# Side chains at the interface of a nanobody and a GerMN domain-containing protein

The starting design was a nanobody (VHH) modelled against a GerMN domain-containing protein from Cohnella cholangitidis, where it sat mainly on a long stretch of loop. Every structure and every effect on binding described here was predicted by computer, and none was measured.

Target sequence: MGCCQGALEQLILGPQNSKDLHAVLTSDMKIEKLTPLADTVNVSLKHSDWEPKALVPAEMMEALVLTLTEATGLPQVRVVMNGDDSFLDSEQRSYDRPVTRPAYVNTLSR

Starting nanobody: QVQLQESGGGLVQAGGSLRLSCAASGTTISNHIMGWYRQAPGKEREFVAAIFTNGNTLYADSVKGRFTISRDNAKNTVYLQMNSLKPEDTAVYYCAVIEPGDSEPPGEFYWGQGTQVTVSS

Co-folded model of the target and the binder:
Amino acid sequence: MGCCQGALEQLILGPQNSKDLHAVLTSDMKIEKLTPLADTVNVSLKHSDWEPKALVPAEMMEALVLTLTEATGLPQVRVVMNGDDSFLDSEQRSYDRPVTRPAYVNTLSR
Amino acid sequence: QVQLQESGGGLVQAGGSLRLSCAASGTTISNHIMGWYRQAPGKEREFVAAIFTNGNTLYADSVKGRFTISRDNAKNTVYLQMNSLKPEDTAVYYCAVIEPGDSEPPGEFYWGQGTQVTVSS
């Protein structure tokens, strides 16, 4: 049920992180499921009418990974889109395995 | 060093077919997501098709149903079967290795010199 999923999301992320996450998603995408497991946050996204008419925005994918790793403290995110990990972003990058924060962002922590 | 060499382009009438090949060396294509891109004169390079390591495929809307990407791992070669060609398909076609979302920039995409496809009406 959608209401139960939203309550779980807010328990995992908190209301501000949940708001930030939804703000970076395109209007045709929803978070179907969010599951922290081991070192990875698994996120299942639902596109209301899955056709790859446009590639997933690279900025959205970057913001998704940064928001989830920061909110959960876990180092990796695994993304599934309509039950499938065979998709590309607008910079032609793949997500068929867990991804970390972009290395450029991490260089400032030294 | 990874090298990709495209071949199979040429001049074809609208409605015709071509099969492009991309021979790879310096890497094993079964370990990578492979893609085809194209660039028409005066336009930006655009995505055409990809084949994932599990065999799943992804196509641009403009070619879906007409083009088929495939690979032969024994020959370390990627193919693009192009059917029902239109003048709008005229472009230089490039084969490429697709990088993961957390790849370190500025990674240079590995692609070849390209092969010209010209579709006359």
């Amino acid at each position: 049920m959608g209401c139960c999923q939203g309550a779980l999301e807010q328990l995992i992320l908190g209301p501000q992180n949940s708001k930030d996450l939804h703000a970076v998603l395109t209007s045709d995408m929803k978070i179907e499921k969010l599951t922290p497991l081991a070192d990875t946050v698994n996120v299942s996204l639902k596109h209301s009418d899955w056709e790859p008419k446009a590639l997933v925005p690279a900025e959205m994918m970057e913001a998704l990974v940064l928001t989830l790793t920061e909110a959960t403290g876990l180092p990796q995110v695994r993304v599934v889109m309509n039950g499938d990990d065979s998709f590309l972003d607008s910079e032609q990058r793949s997500y068929d395995r867990p991804v970390t924060r972009p290395a450029y962002v991490n260089t400032l922590s030294r | 060093q990874v090298q990709l060499q495209e071949s199979g382009g040429g001049l074809v009438q609208a409605g015709g077919s071509l099969r492009l090949s991309c021979a790879a060396s310096g890497t094993t294509i079964s370990n990578h997501i492979m893609g085809w891109y194209r660039q028409a004169p005066g336009k930006e390079r655009e995505f055409v098709a990809a084949i994932f390591t599990n065999g799943n495929t992804l196509y641009a809307d403009s070619v879906k149903g007409r083009f088929t990407i495939s690979r032969d791992n024994a020959k370390n070669t990627v193919y693009l079967q192009m059917n029902s060609l239109k003048p709008e398909d005229t472009a230089v076609y490039y084969c490429a290795v697709i990088e993961p979302g957390d790849s370190e920039p500025p990674g240079e995409f590995y692609w070849g010199q390209g092969t010209q496809v010209t579709v006359s009406s």

Residues are numbered sequentially along each chain, without an antibody numbering scheme.

The nanobody surrounded target L88 with hydrophobic side chains: framework F47, CDR2 residues F52 and L58, and CDR3 residue I98. Binder Y37 and F47 lay against target Q92, while binder N56 hydrogen-bonded to target D84 and S86. In CDR3, E99 and G101 paired backbone to backbone with target S94, and D102 hydrogen-bonded to target T100. Each variant was built on and compared with the baseline, the best design up to that point.

## L58->G/G101->S

With L58->G/G101->S, predicted affinity decreased. Binder L58 had touched target P52 and L88, and binder G101 had bonded to the backbone of target S94. The variant could not be placed reliably. Glycine leaves no side chain to cover target L88, a plausible cost, though the serine may also have contributed.

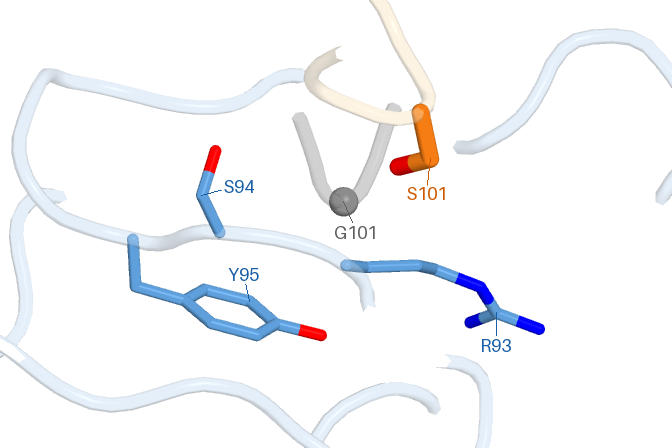
G101->S near target R93, S94 and Y95, with the old side chain in gray, the new one in orange and target residues in blue. Dashes in these pictures mark polar contacts in a single prediction; some don't hold up in repeat predictions, and the text doesn't count them.

## E104->K/F109->K

E104->K/F109->K came out ahead in the prediction and became the baseline. In CDR3, position 104 gave up its contact with target A103, while position 109, previously without a steady partner, grazed target Q92. The pair made the loop more positive, but these contacts do not explain the gain.

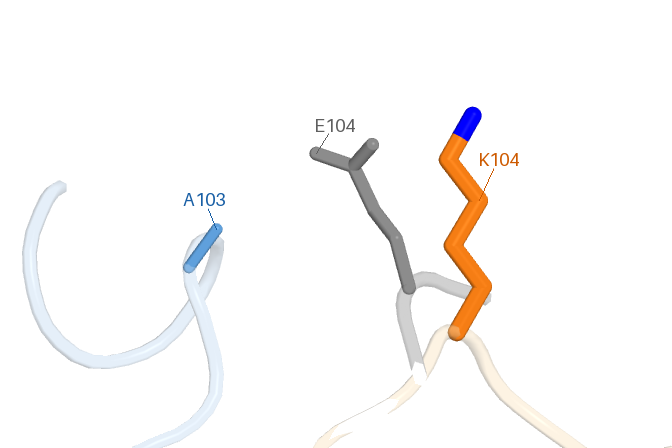
E104->K beside target A103.

## F52->Y/D102->Q

F52->Y/D102->Q was predicted to weaken binding greatly. In the baseline, binder F52 lay against target S86, F87, L88 and D96, and binder D102 bonded to both the backbone and side chain of target T100. No dependable arrangement emerged for the variant. The added hydroxyl may have crowded the ring's site, or the longer, neutral glutamine may have missed the threonine.

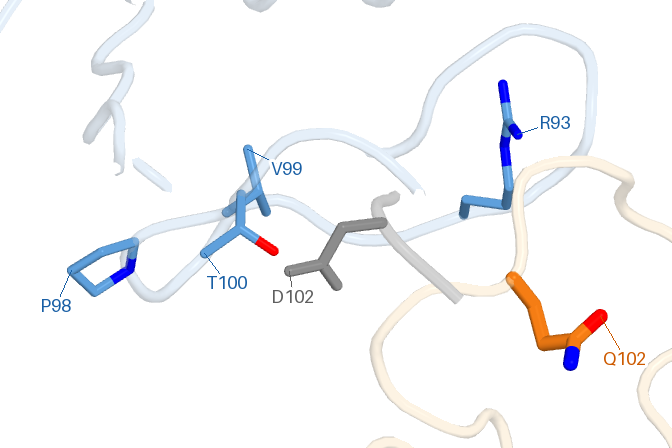
D102->Q, overlaid on the earlier design's pose, with target R93, P98, V99 and T100.

## F52->R/P106->A

The model made F52->R/P106->A much less likely to bind and left its position uncertain. Arginine put a flexible, charged group where binder F52 had met the hydrophobic target residues F87 and L88, probably a poor match. The alanine also removed a CDR3 proline that had rested against target E91.

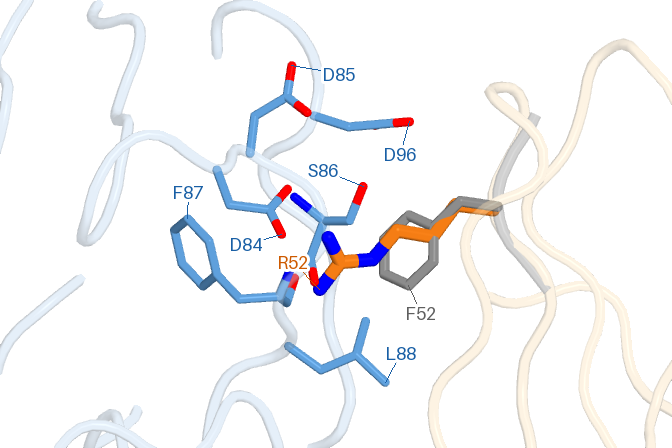
F52->R, superimposed on the earlier pose, near target S86, F87, L88 and D96.

## T53->I/N54->M

T53->I/N54->M came out behind in the prediction. In CDR2, T53 had lightly touched target D96, and N54 had hydrogen-bonded to target S86. The new contacts were uncertain, but two hydrophobic side chains would be unlikely to satisfy these polar partners.

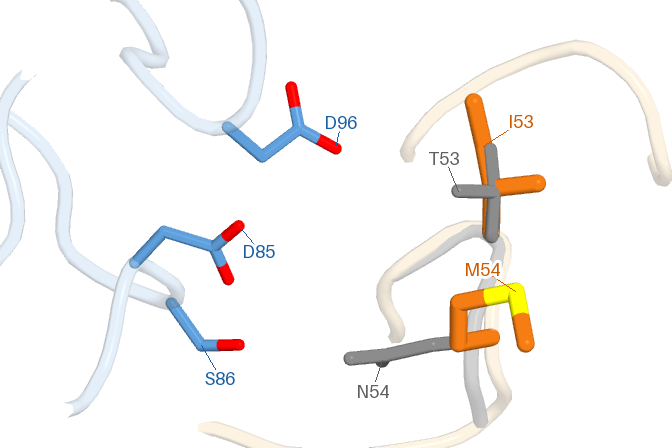
T53->I/N54->M with target D85, S86 and D96.

## T53->V/I98->Y

Predicted affinity fell sharply for T53->V/I98->Y, which had no reliable placement. Binder I98 had pressed against target L88, where a tyrosine may have been too bulky. Valine kept the shape of binder T53 but removed its hydroxyl from the neighborhood of target D96.

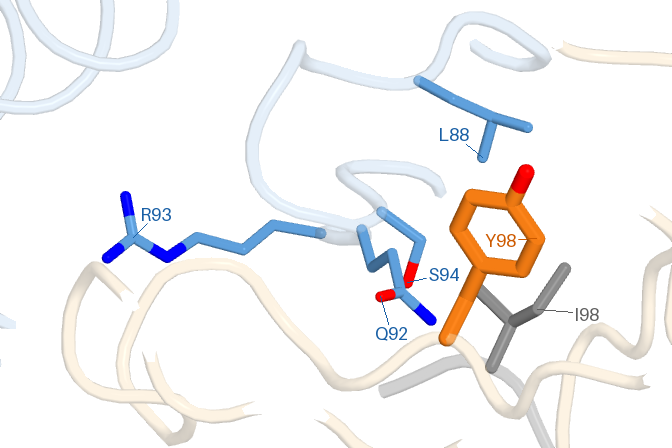
I98->Y among target L88, Q92, R93 and S94.

## F52->V/Y59->W

F52->V/Y59->W was predicted to destabilize the complex severely, leaving its geometry unresolved. Valine probably could not span the surface that binder F52 had covered, from target S86 across to D96. Binder Y59 had only brushed target K53, although a larger tryptophan there could have carried its own cost.

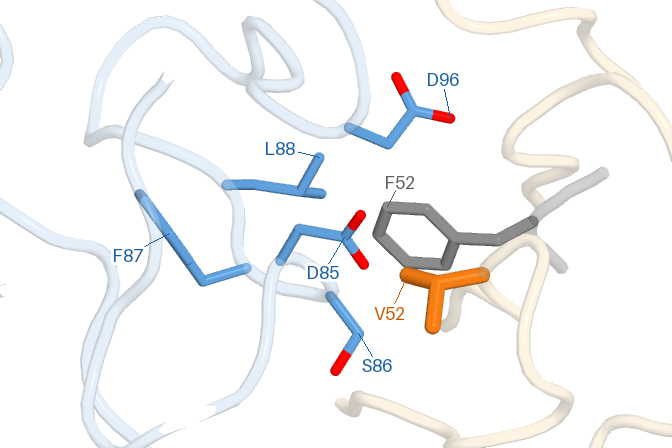
F52->V facing target S86, F87, L88 and D96.

## P100->E/D102->N

P100->E/D102->N was less likely to bind, by the model, and its contacts could not be trusted. Binder P100 had skimmed target R93 and S94, while binder D102 had engaged target V99 and T100. Asparagine keeps aspartate's size but loses the charge and trades an acceptor for a donor, which may have disturbed the bonds to the threonine.

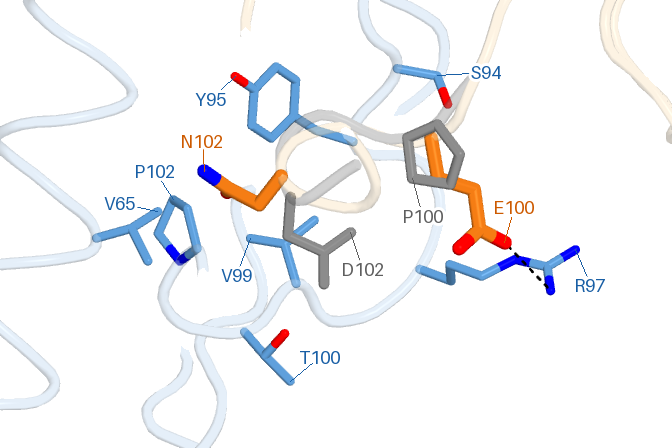
P100->E/D102->N near target S94, R97, V99 and T100.

## G101->A/K109->H

G101->A/K109->H left predicted affinity essentially unchanged and was not carried forward. Binder A101 kept the backbone bond to target S94 and added contact with Y95. Binder H109 hydrogen-bonded to the backbone of target Q92, which the lysine had only grazed. The added contacts brought no clear net benefit.

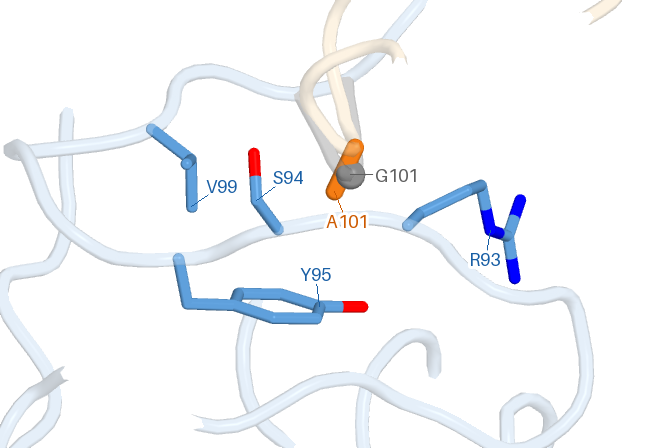
G101->A alongside target R93, S94, Y95 and V99.

## I98->G/P100->V

I98->G/P100->V finished far behind in the prediction, without a well-defined complex. Glycine removed the binder side chain that had met target L88, and valine replaced the proline near target R93 and S94. Lost hydrophobic contact and a more flexible CDR3 were both plausible causes.

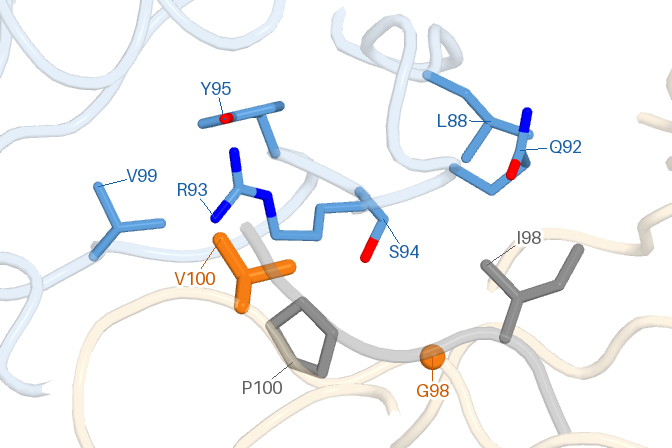
I98->G/P100->V with target L88, Q92, R93 and S94.

## F52->A/L58->D

For F52->A/L58->D, predicted affinity dropped steeply. Both original binder residues had leaned on target F87 and L88. The model could not settle the variant's position, but shrinking one side chain and charging the other would be expected to leave this hydrophobic patch poorly covered.

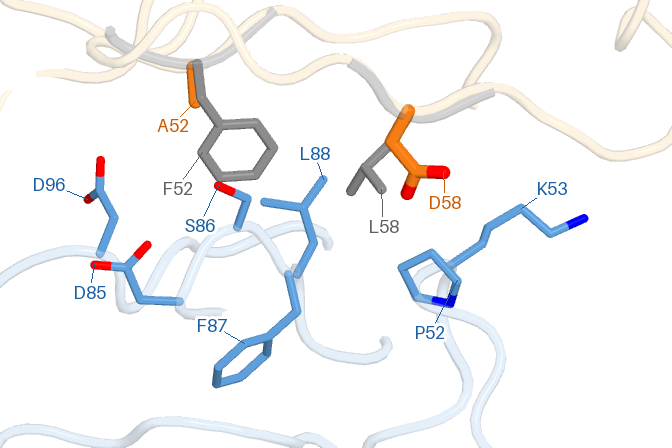
F52->A/L58->D, laid over the earlier pose, with target P52, S86, F87 and L88.

## P100->A/D102->E

P100->A/D102->E was predicted to weaken binding substantially, and no trustworthy placement was found. Binder P100 had made only light contact with target R93 and S94. Glutamate preserved the charge of binder D102, but its extra methylene may have pushed the carboxylate out of register with target T100. The alanine's share could not be separated.

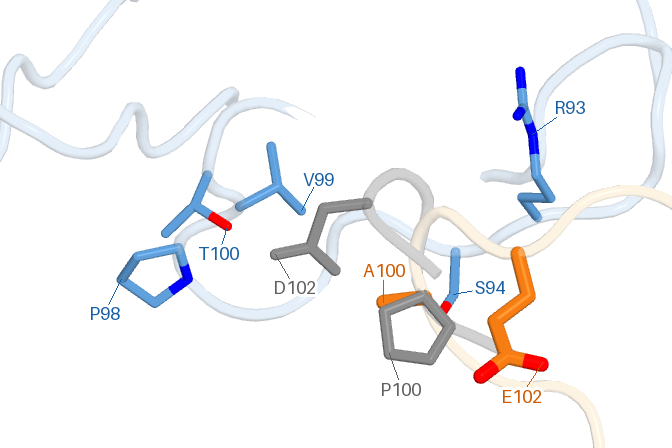
P100->A/D102->E, mapped onto the earlier pose, near target R93, S94, V99 and T100.

## F52->M/T53->I

By the model, F52->M/T53->I was far less likely to bind, and its interface was undetermined. Methionine is hydrophobic but lacks the flat, rigid face that binder F52 offered to target F87 and its neighbors. That loss may have combined with a nonpolar isoleucine near target D96.

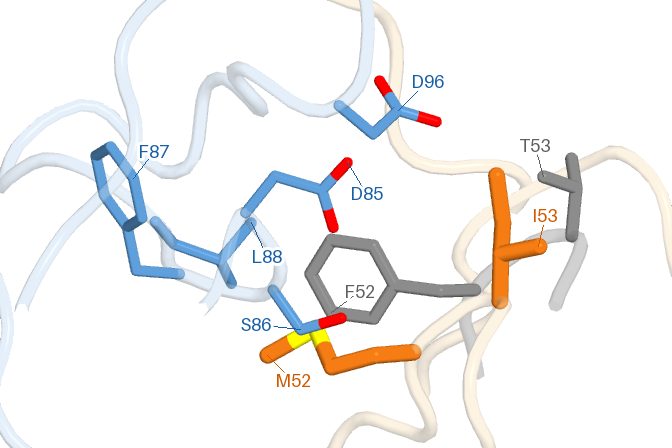
F52->M/T53->I beside target S86, F87, L88 and D96.

## L58->F/P100->I

L58->F/P100->I was predicted to destabilize the complex. Binder F58 kept contact with target F87 and reached K53, A54 and L55, but no longer met L88. Binder I100 lay against target R97, whereas the proline had skimmed R93 and S94. Binder I98 also lost target L88, suggesting that peripheral gains did not repay a looser fit around this leucine.

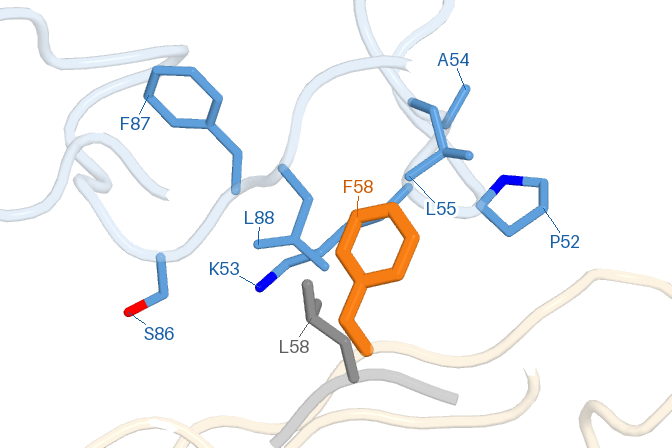
L58->F among target K53, A54, L55, F87 and L88.

## F52->L/N54->Q

A large decrease in predicted affinity followed F52->L/N54->Q, with no clear docking arrangement. Both substitutions look conservative. However, leucine may have covered less of the target's S86 to L88 stretch than the ring had, and glutamine may have been too long to keep binder N54's bond to target S86.

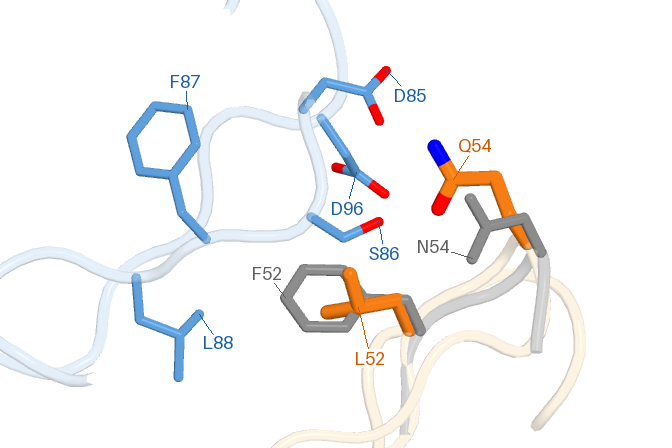
F52->L/N54->Q, overlaid on the earlier pose, with target S86, F87, L88 and D96.

## I33->V/E99->P

I33->V/E99->P was predicted to strengthen binding greatly and became the baseline. In CDR1, V33 rested against target S94, whereas isoleucine had only brushed S94 and D96. Binder P99 kept the backbone pairing with target S94, and its backbone also bonded to the serine's side chain.

Elsewhere, binder Y37 and T53 gained hydrogen bonds to target Q92 and D96, respectively, while binder F47 lost contact with Q92. Proline may have held CDR3 in a suitable shape, and the smaller valine may have allowed a closer approach, but neither was tested alone.

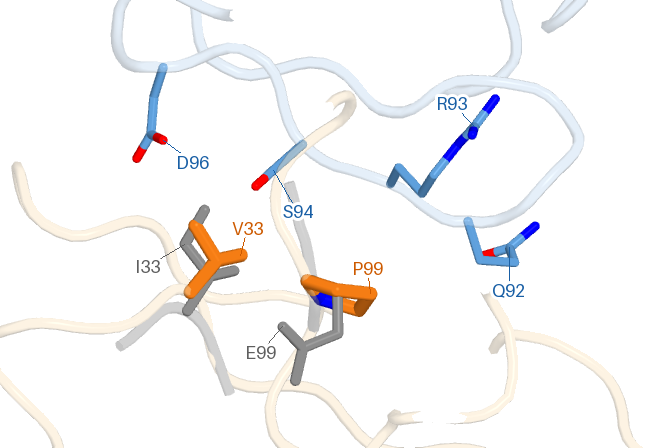
I33->V/E99->P with target Q92, R93, S94 and D96.

## V33->N/F52->L

V33->N/F52->L came out far behind in the prediction and could not be positioned with confidence. A polar amide replaced the binder valine against target S94, and leucine again replaced the ring over target F87 and L88. The recurrence cast suspicion on F52->L without clearing the asparagine.

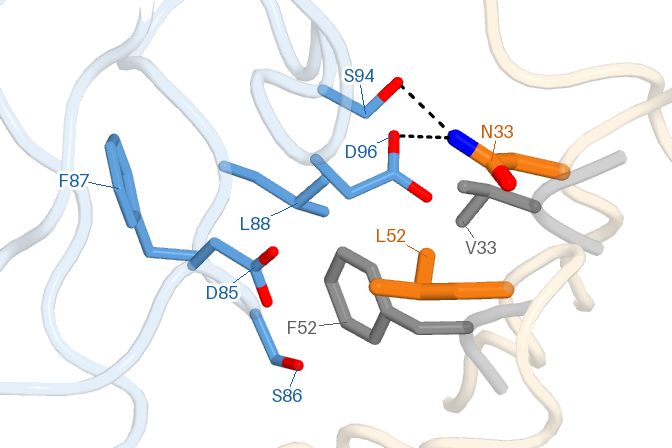
V33->N/F52->L near target F87, L88, S94 and D96.

## T53->H/P100->S

Predicted affinity increased with T53->H/P100->S, and both substitutions were kept. Binder T53 had hydrogen-bonded to target D96. Histidine bonded to it through both backbone and side chain, and also lay against target D96 and R97. Binder position 100 traded its contact with target R97 for glancing ones with R93, S94 and V99. The histidine's richer contacts offered the likelier explanation, though its effect was not isolated.

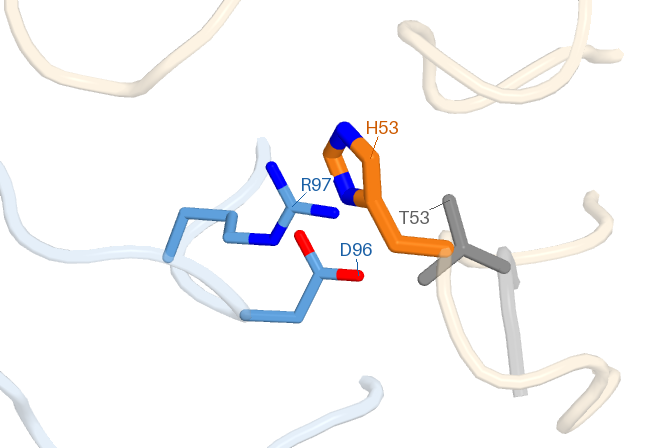
T53->H beside target D96 and R97.

## The resulting design

The best design carried I33->V/T53->H/E99->P/P100->S/E104->K/F109->K. It came out far ahead of the starting nanobody in the prediction, with a confidently modelled interface.

Final sequence: QVQLQESGGGLVQAGGSLRLSCAASGTTISNHVMGWYRQAPGKEREFVAAIFHNGNTLYADSVKGRFTISRDNAKNTVYLQMNSLKPEDTAVYYCAVIPSGDSKPPGEKYWGQGTQVTVSS

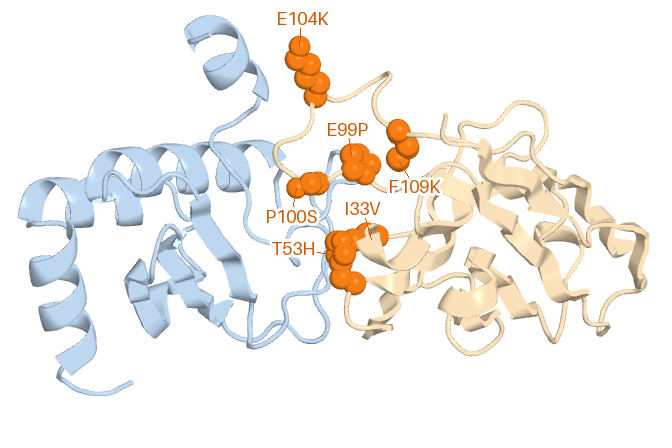
The whole final complex, with the target in pale blue, the binder in pale orange and side chains that differ from the start as orange spheres.

## What this target wants from a binder

The predictions favored a hydrophobic enclosure for target L88, built from binder F47, F52, L58 and I98. Phenylalanine appeared especially important at binder position 52, since every variant replacing it fell far behind, even with tyrosine. Medium-sized aliphatic side chains were preferred at positions 58 and 98.

Around that core, the model favored well-placed polar contacts: binder D102 with target T100, binder H53 with target D96, binder Y37 with target Q92, and binder N56 with target S86, though the last two were never varied. Target S94 was best served by the backbones of binder P99 and G101, with the compact V33 alongside. Binder positions 100, 101, 104 and 109 accepted some change.

Because substitutions came in pairs, lessons about single positions remain inferences. The predictions argued against replacing binder F52, changing the length or charge of D102, putting aliphatic residues at 53, giving up N54, and using glycine or bulky aromatics at 58 or 98.